# Side-chain replacements in a minibinder against a bacterial phasin domain-containing protein

A tyrosine grouped with isoleucine, alanine and leucine forms a distinctive hydrophobic patch on the target, a bacterial phasin domain-containing protein. The starting design, an 83-residue minibinder, lays two helices across this largely helical site. All structures and binding outcomes here are computed predictions, not measurements.

Target sequence: MAKKTTMLTPVIKAYNDWCEQWEKGLGEAEKFQKQMLENTYSAIEKLPTTEAALSLKPMQLNALDESYTQIRKTWQEMRKQSNEWMNAAEVVSPAA

Starting binder: SNEERMLLEQAMRNLEFLRNIYEGEIRILEAIREFLRRRFGDGDPRARAIVENINIVIEILEELIEITEKLMEIVDEELRRLQ

The predicted pose of the binder on its target:
């Protein structure tokens, strides 16, 4: 199937390619943070440490998961709106 | 005891790094919020909705910082006990 070659089509594609790279970066950042936090609690769990430290683990892991759920939600809304704006501009004002 | 100290120092370094990450994420989100306000103004409901979502993310990141700092206090107390 032939690729559409209007002026805006290559820009929209490049934008969405950039978005996908950013989304991969968010996934890697979340994975790294989760791994570092798990490593931290793993080190603490090796010690005869207080229950107060271990009680924070589920709270912190849950808040981290929640933060990235909301970051992705926000990112997807921004991406959706950006694409709607670009597509509307192509239809309404193709010369502008 | 030496292993205990080394593990606690590693945990402290990790927690300090995570706190820095959360603070950096807040700064990025604040920059995006400022960009949206300057680019689209206060009258664009789509931009306004995204800004509201950014505010929610920032609140969660502030909670993460609070929990991280509570854990850092516990780790720091244990490090002082071992010294």
């Amino acid at each position: 199937m032939a690729k559409k070659t209007t002026m805006l089509t290559p820009v929209i594609k490049a934008y969405n390619d950039w978005c996908e790279q950013w989304e991969k970066g968010l996934g890697e950042a979340e994975k790294f943070q989760k791994q570092m936090l798990e490593n931290t609690y793993s080190a603490i769990e090796k010690l005869p440490t207080t229950e107060a430290a271990l009680s924070l683990k589920p709270m912190q892991l849950n808040a981290l998961d929640e933060s990235y759920t909301q970051i992705r939600k926000t990112w997807q809304e921004m991406r959706k709106q950006s694409n709607e704006w670009m597509n509307a501009a192509e239809v309404v004002s193709p010369a502008a | 005891s030496n292993e205990e100290r080394m593990l606690l120092e590693q945990a402290m370094r990790n927690l300090e790094f995570l706190r820095n990450i959360y603070e950096g994420e807040i700064r990025i989100l604040e920059a995006i919020r400022e960009f949206l306000r300057r680019r689209f103004g206060d009258g664009d409901p789509r931009a306004r909705a995204i800004v509201e979502n950014i505010n929610i993310v920032i609140e969660i990141l502030e909670e993460l910082i609070e929990i991280t700092e509570k854990l850092m206090e516990i780790v720091d107390e244990e490090l002082r006990r071992l010294q």

Each variant carries replacements in the binder and is compared with the current lead, initially the starting design.

## V57M and L71I

Predicted affinity decreases following V57M and L71I, both in helix 2. M57 adds target T74 to its neighbours. I71 keeps target Y41 and L56 but trades I44 and A53 for Q60, suggesting that a β-branched side chain fills this hydrophobic patch less well.

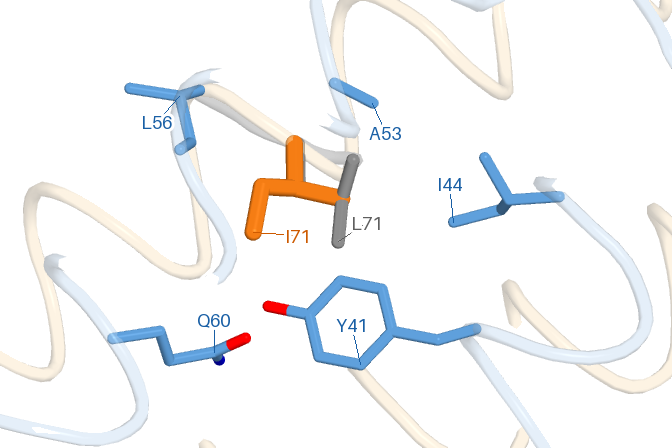
L71I with target Y41, I44, A53, L56 and Q60; the old side chain is gray, the new one orange and target residues blue. Only one of the repeated predictions is pictured each time, with dashes for its possible hydrogen bonds; the text follows the consensus of the predictions, so the two can differ.

## I67T and L71F

The complex bearing I67T and L71F is predicted to be far looser. The small, polar T67 lets go of target M59 and Q60, while F71 lies against target L37, T40 and Y41. The binder shifts, possibly to accommodate the ring, and helix 1 loses its hold on target T40.

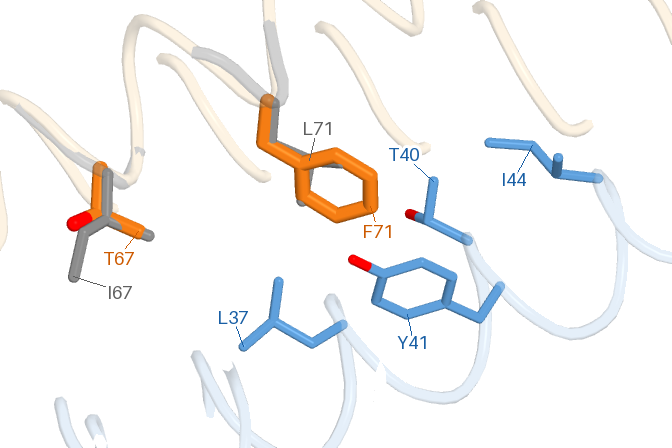
L71F and I67T with target L37, T40, Y41 and I44, the old binder overlaid on the new pose.

## F17L and V57F

According to the prediction, F17L and V57F make the binder much worse at holding the target. In helix 1, L17 keeps target F32 but loses M36. F57 spreads to target S67, and binder E25 loses its hydrogen bond to target Y68. Crowding at 57 may contribute.

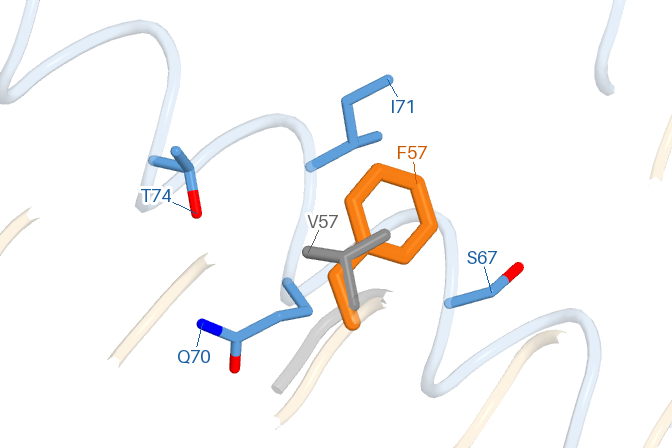
V57F with target S67, Q70, I71 and T74.

## F17G and L64I

The computed affinity of the F17G/L64I variant comes out behind the current lead. Glycine removes the packing against target F32 and M36 and generally destabilizes helices. In helix 2, I64 retains target A63 but misses target L64. Either loss could matter.

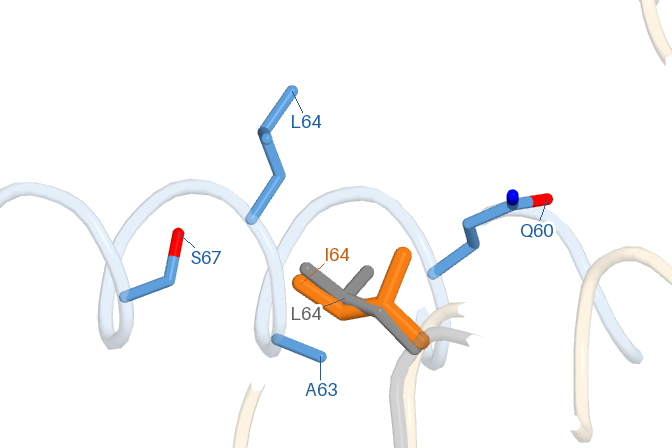
L64I with target Q60, A63, L64 and S67.

## F17L and L71M

With F17L and L71M, the current lead is expected to remain the better binder. L17 again loses target M36. M71 reaches the same partners as leucine, so any cost there, perhaps from its flexibility, is not evident in the contacts.

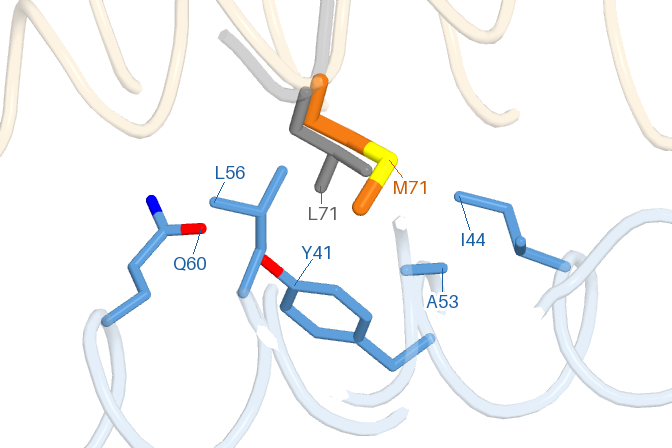
L71M with target Y41, I44, A53, L56 and Q60.

## E4D, F17E and R46K

Predicted affinity is roughly maintained following E4D, F17E and R46K. D4, early in helix 1, still touches target L47, while E17 keeps target M36 but loses F32. In helix 2, binder K46 exchanges a hydrogen bond to target Q81 for a salt bridge with target E84. Gains and losses may cancel, and the current lead stays.

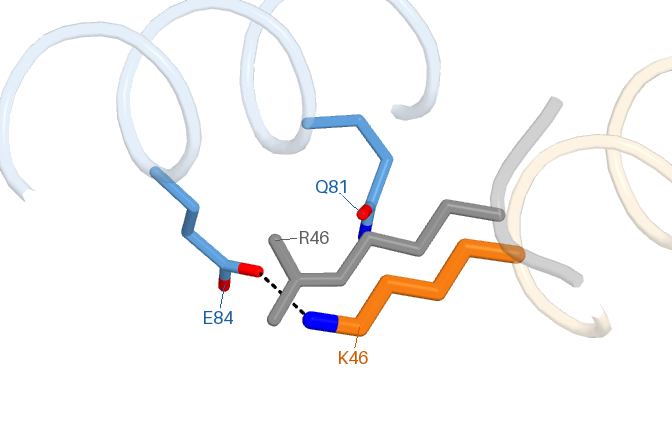
R46K with target Q81 and E84.

## R46P and N53L

The complex bearing R46P and N53L is predicted to be tighter. P46 rests against target Q81 without arginine's hydrogen bond. In helix 2, N53 touches only target T74, whereas L53 also reaches K73 and E77, plausibly covering the aliphatic parts of those charged side chains. Both replacements enter the current lead.

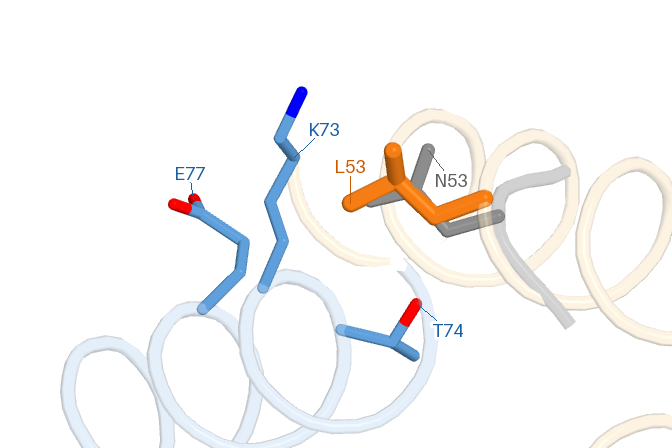
N53L with target K73, T74 and E77.

## I56T, I60Y and E78S

According to the prediction, I56T, I60Y and E78S, all in helix 2, make the binder worse at holding the target. T56 still meets target Q70, and Y60 still meets target E66, S67 and Q70. S78 loses glutamate's hydrogen bond to target loop residue T49, and binder E25 loses one to target Q33. No single cause is isolated.

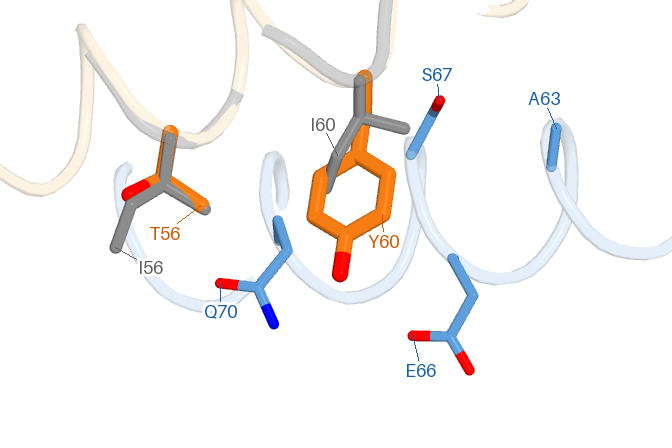
I60Y and I56T with target A63, E66, S67 and Q70.

## F17Y, L53E and E78G

The computed affinity of the F17Y/L53E/E78G variant comes out about even. Y17 preserves the aromatic packing on target F32 and M36. E53 keeps only target T74, and G78 gives up the bond to target T49, while binder I74 gains target T50. The contacts do not clearly explain this tolerance, and the current lead is retained.

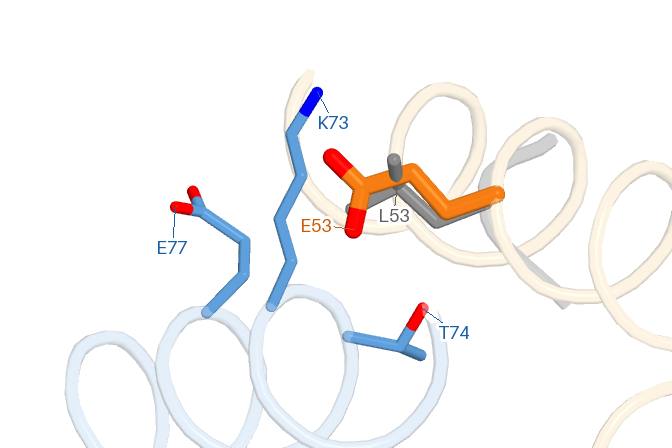
L53E with target K73, T74 and E77.

## I56K, I67L and E78M

With I56K, I67L and E78M, the current lead is expected to be outperformed. K56 keeps target Q70, and L67 keeps target M59 and Q60 while releasing L56. Binder M78 trades the bond to target T49 for packing on I44 and L47, and binder V75 also meets I44. This added hydrophobic cover may explain the gain. All three replacements are carried forward.

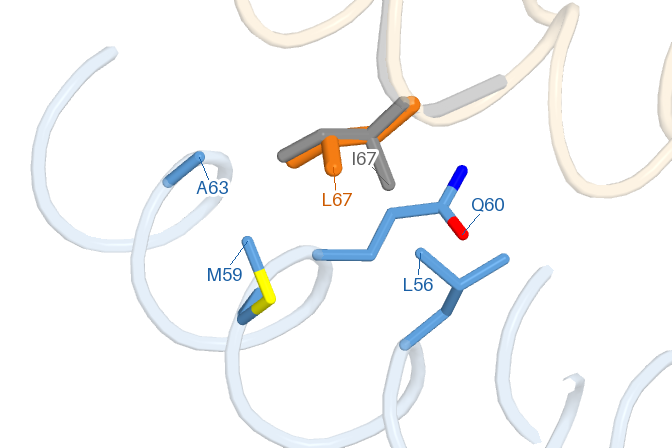
I67L with target L56, M59, Q60 and A63.

## N14Q and L53W

Predicted affinity decreases sharply following N14Q and L53W. In helix 1, Q14 preserves the contact with target M36 and the hydrogen bond to T40. W53 has the same partners as leucine. Both side chains are larger and may fit awkwardly, but the contacts do not explain the drop.

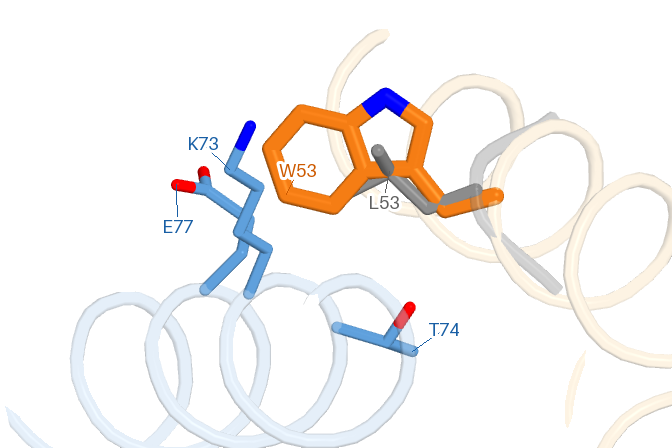
L53W with target K73, T74 and E77.

## F17R and L18M

The complex bearing F17R and L18M is predicted to be far looser. R17 brings a charge near a hydrophobic surface and loses target F32, while M18 loses target Q33. Hydrogen bonds from binder E25 to target Y68 and binder T68 to target Q60 also disappear, suggesting a disturbance across both helices.

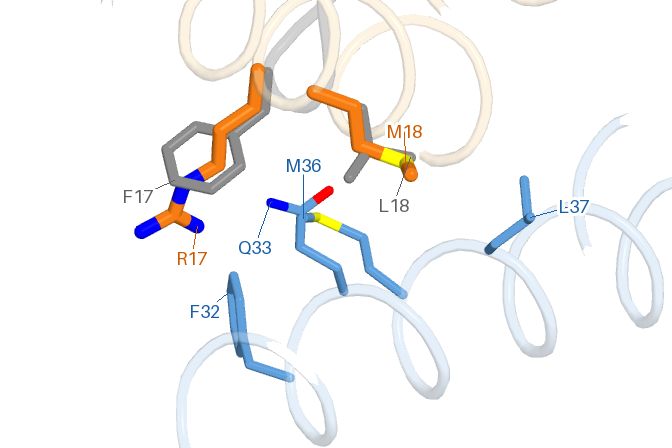
L18M and F17R with target F32, Q33, M36 and L37.

## E25Q and L29Y

According to the prediction, E25Q and L29Y, both in helix 1, make the binder better at holding the target. Q25 keeps the hydrogen bond to target Y68 but not to Q33. Where L29 has no stable partner, Y29 packs against target I71 and W75 and hydrogen-bonds to W75, which binder I32 now also meets. Tyrosine's ring and hydroxyl seem well matched to the indole. Both replacements join the current lead.

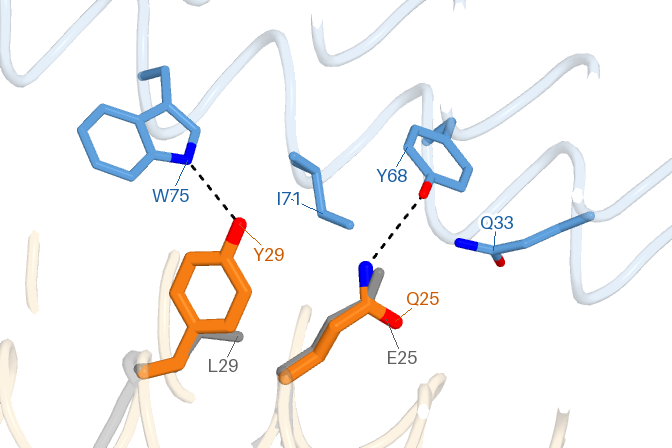
E25Q and L29Y with target Q33, Y68, I71 and W75.

## N14S and Y29L

The computed affinity of the N14S/Y29L variant comes out behind. The shorter S14 loses the hydrogen bond to target T40, and restoring L29 removes the contacts of binder positions 29 and 32 with target W75. This supports a role for the tyrosine without isolating it.

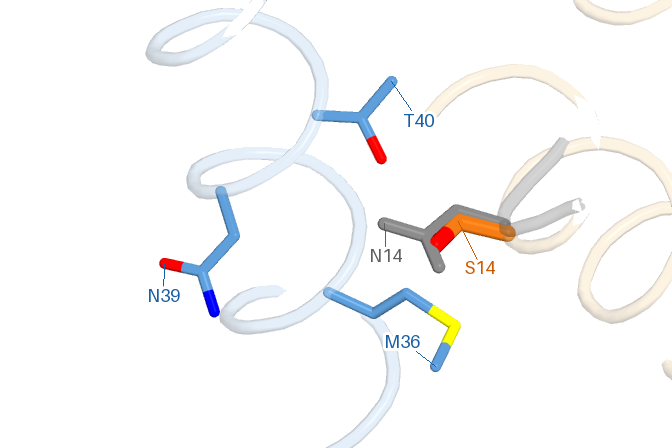
N14S with target M36, N39 and T40.

## L7R, L61F and K70N

With L7R, L61F and K70N, the current lead is expected to remain by far the better binder. In helix 1, R7 replaces packing on target A43 and K46 with a positive charge near K46, which is probably repulsive. In helix 2, F61 gains target S67 and I71, and N70 gains target L56, but binder Y29 and I32 lose their packing on target W75.

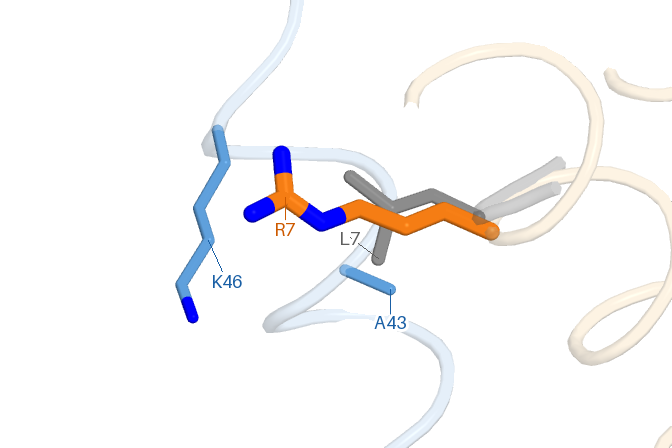
L7R with target A43 and K46.

## E4Y and T68I

Predicted affinity decreases following E4Y and T68I. Y4 still lies against target L47. In helix 2, I68 touches target Q60 but lacks threonine's hydrogen-bonding hydroxyl. A new backbone bond from binder L64 to target Q60 apparently does not compensate.

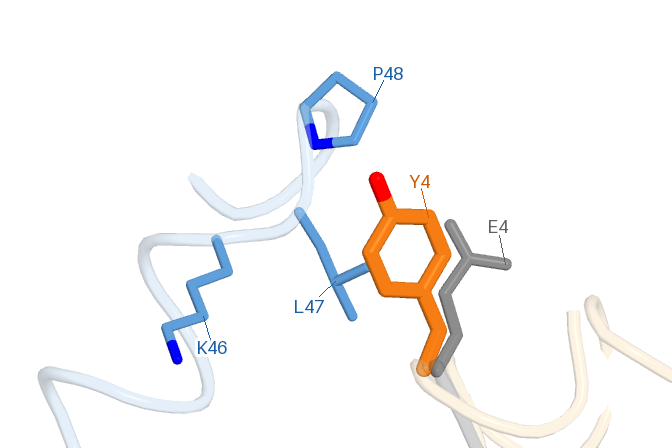
E4Y with target K46, L47 and P48.

## E4I and I50F

The complex bearing E4I and I50F is predicted to be far looser. I4 retains target L47. In helix 2, F50 keeps target M78 but trades Q81 for T74, and binder P46 also loses target Q81. The ring may be too bulky to let this end of the helix settle.

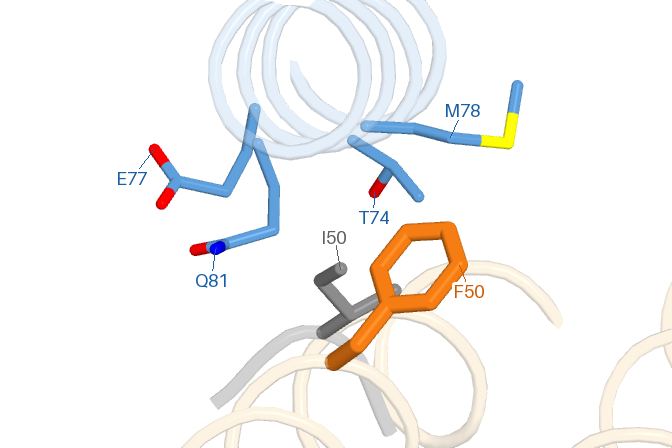
I50F with target T74, E77, M78 and Q81.

## I32T, V57L and K70N

According to the prediction, I32T, V57L and K70N make the binder worse at holding the target. T32 loses target W75, L57 adds target S67, and N70 only grazes target L56. Binder Q25 and Y29 lose their hydrogen bonds to target Y68 and W75, so a disrupted aromatic region is a plausible cause.

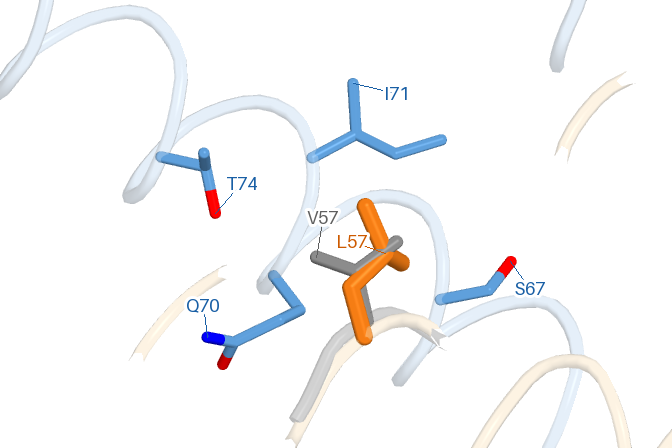
V57L with target S67, Q70, I71 and T74.

## L15Y and I50T

The computed affinity of the L15Y/I50T variant comes out far behind, although the complex cannot be modelled reliably. In the current lead, L15 lies against target T40, and I50 against target M78 and Q81. Added bulk at 15 or polarity at 50 could be responsible, but the new contacts are unknown.

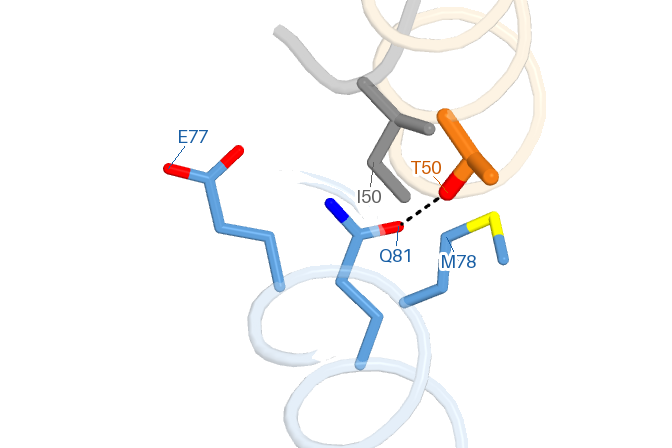
I50T with target E77, M78 and Q81.

## What the target wants from a binder

The best design carries E25Q, L29Y, R46P, N53L, I56K, I67L and E78M. It is predicted to bind far better than the starting design, with a confidently modelled interface.

Final binder: SNEERMLLEQAMRNLEFLRNIYEGQIRIYEAIREFLRRRFGDGDPPARAIVELINKVIEILEELIELTEKLMEIVDEMLRRLQ

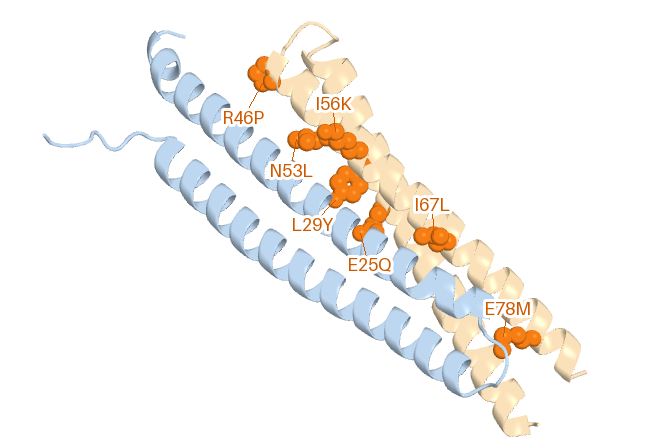
The final complex, with the target pale blue, the binder pale orange and side chains that differ from the start as orange spheres.

The predictions favor hydrophobic coverage along both binder helices, although replacements come in groups and individual roles are inferred. Leucine at 71 suits the patch around target Y41, and methionine at 78 extends the cover over target I44 and L47. Tyrosine at 29 and isoleucine at 32 engage target W75. Moderately sized aliphatic residues suit 7, 15, 18, 50, 57, 64 and 67. Position 53 appears to favor leucine while tolerating glutamate, and 17 accommodates phenylalanine, tyrosine or glutamate.

The favored polar anchors are binder N14, Q25 and T68, hydrogen-bonded to target T40, Y68 and Q60, respectively. The predictions argue against a positive charge beside target K46, a small polar residue at 32 or 67, and large aromatics at 50, 53, 57 or 71, where a bigger side chain accompanies weaker computed binding even when it touches more of the target.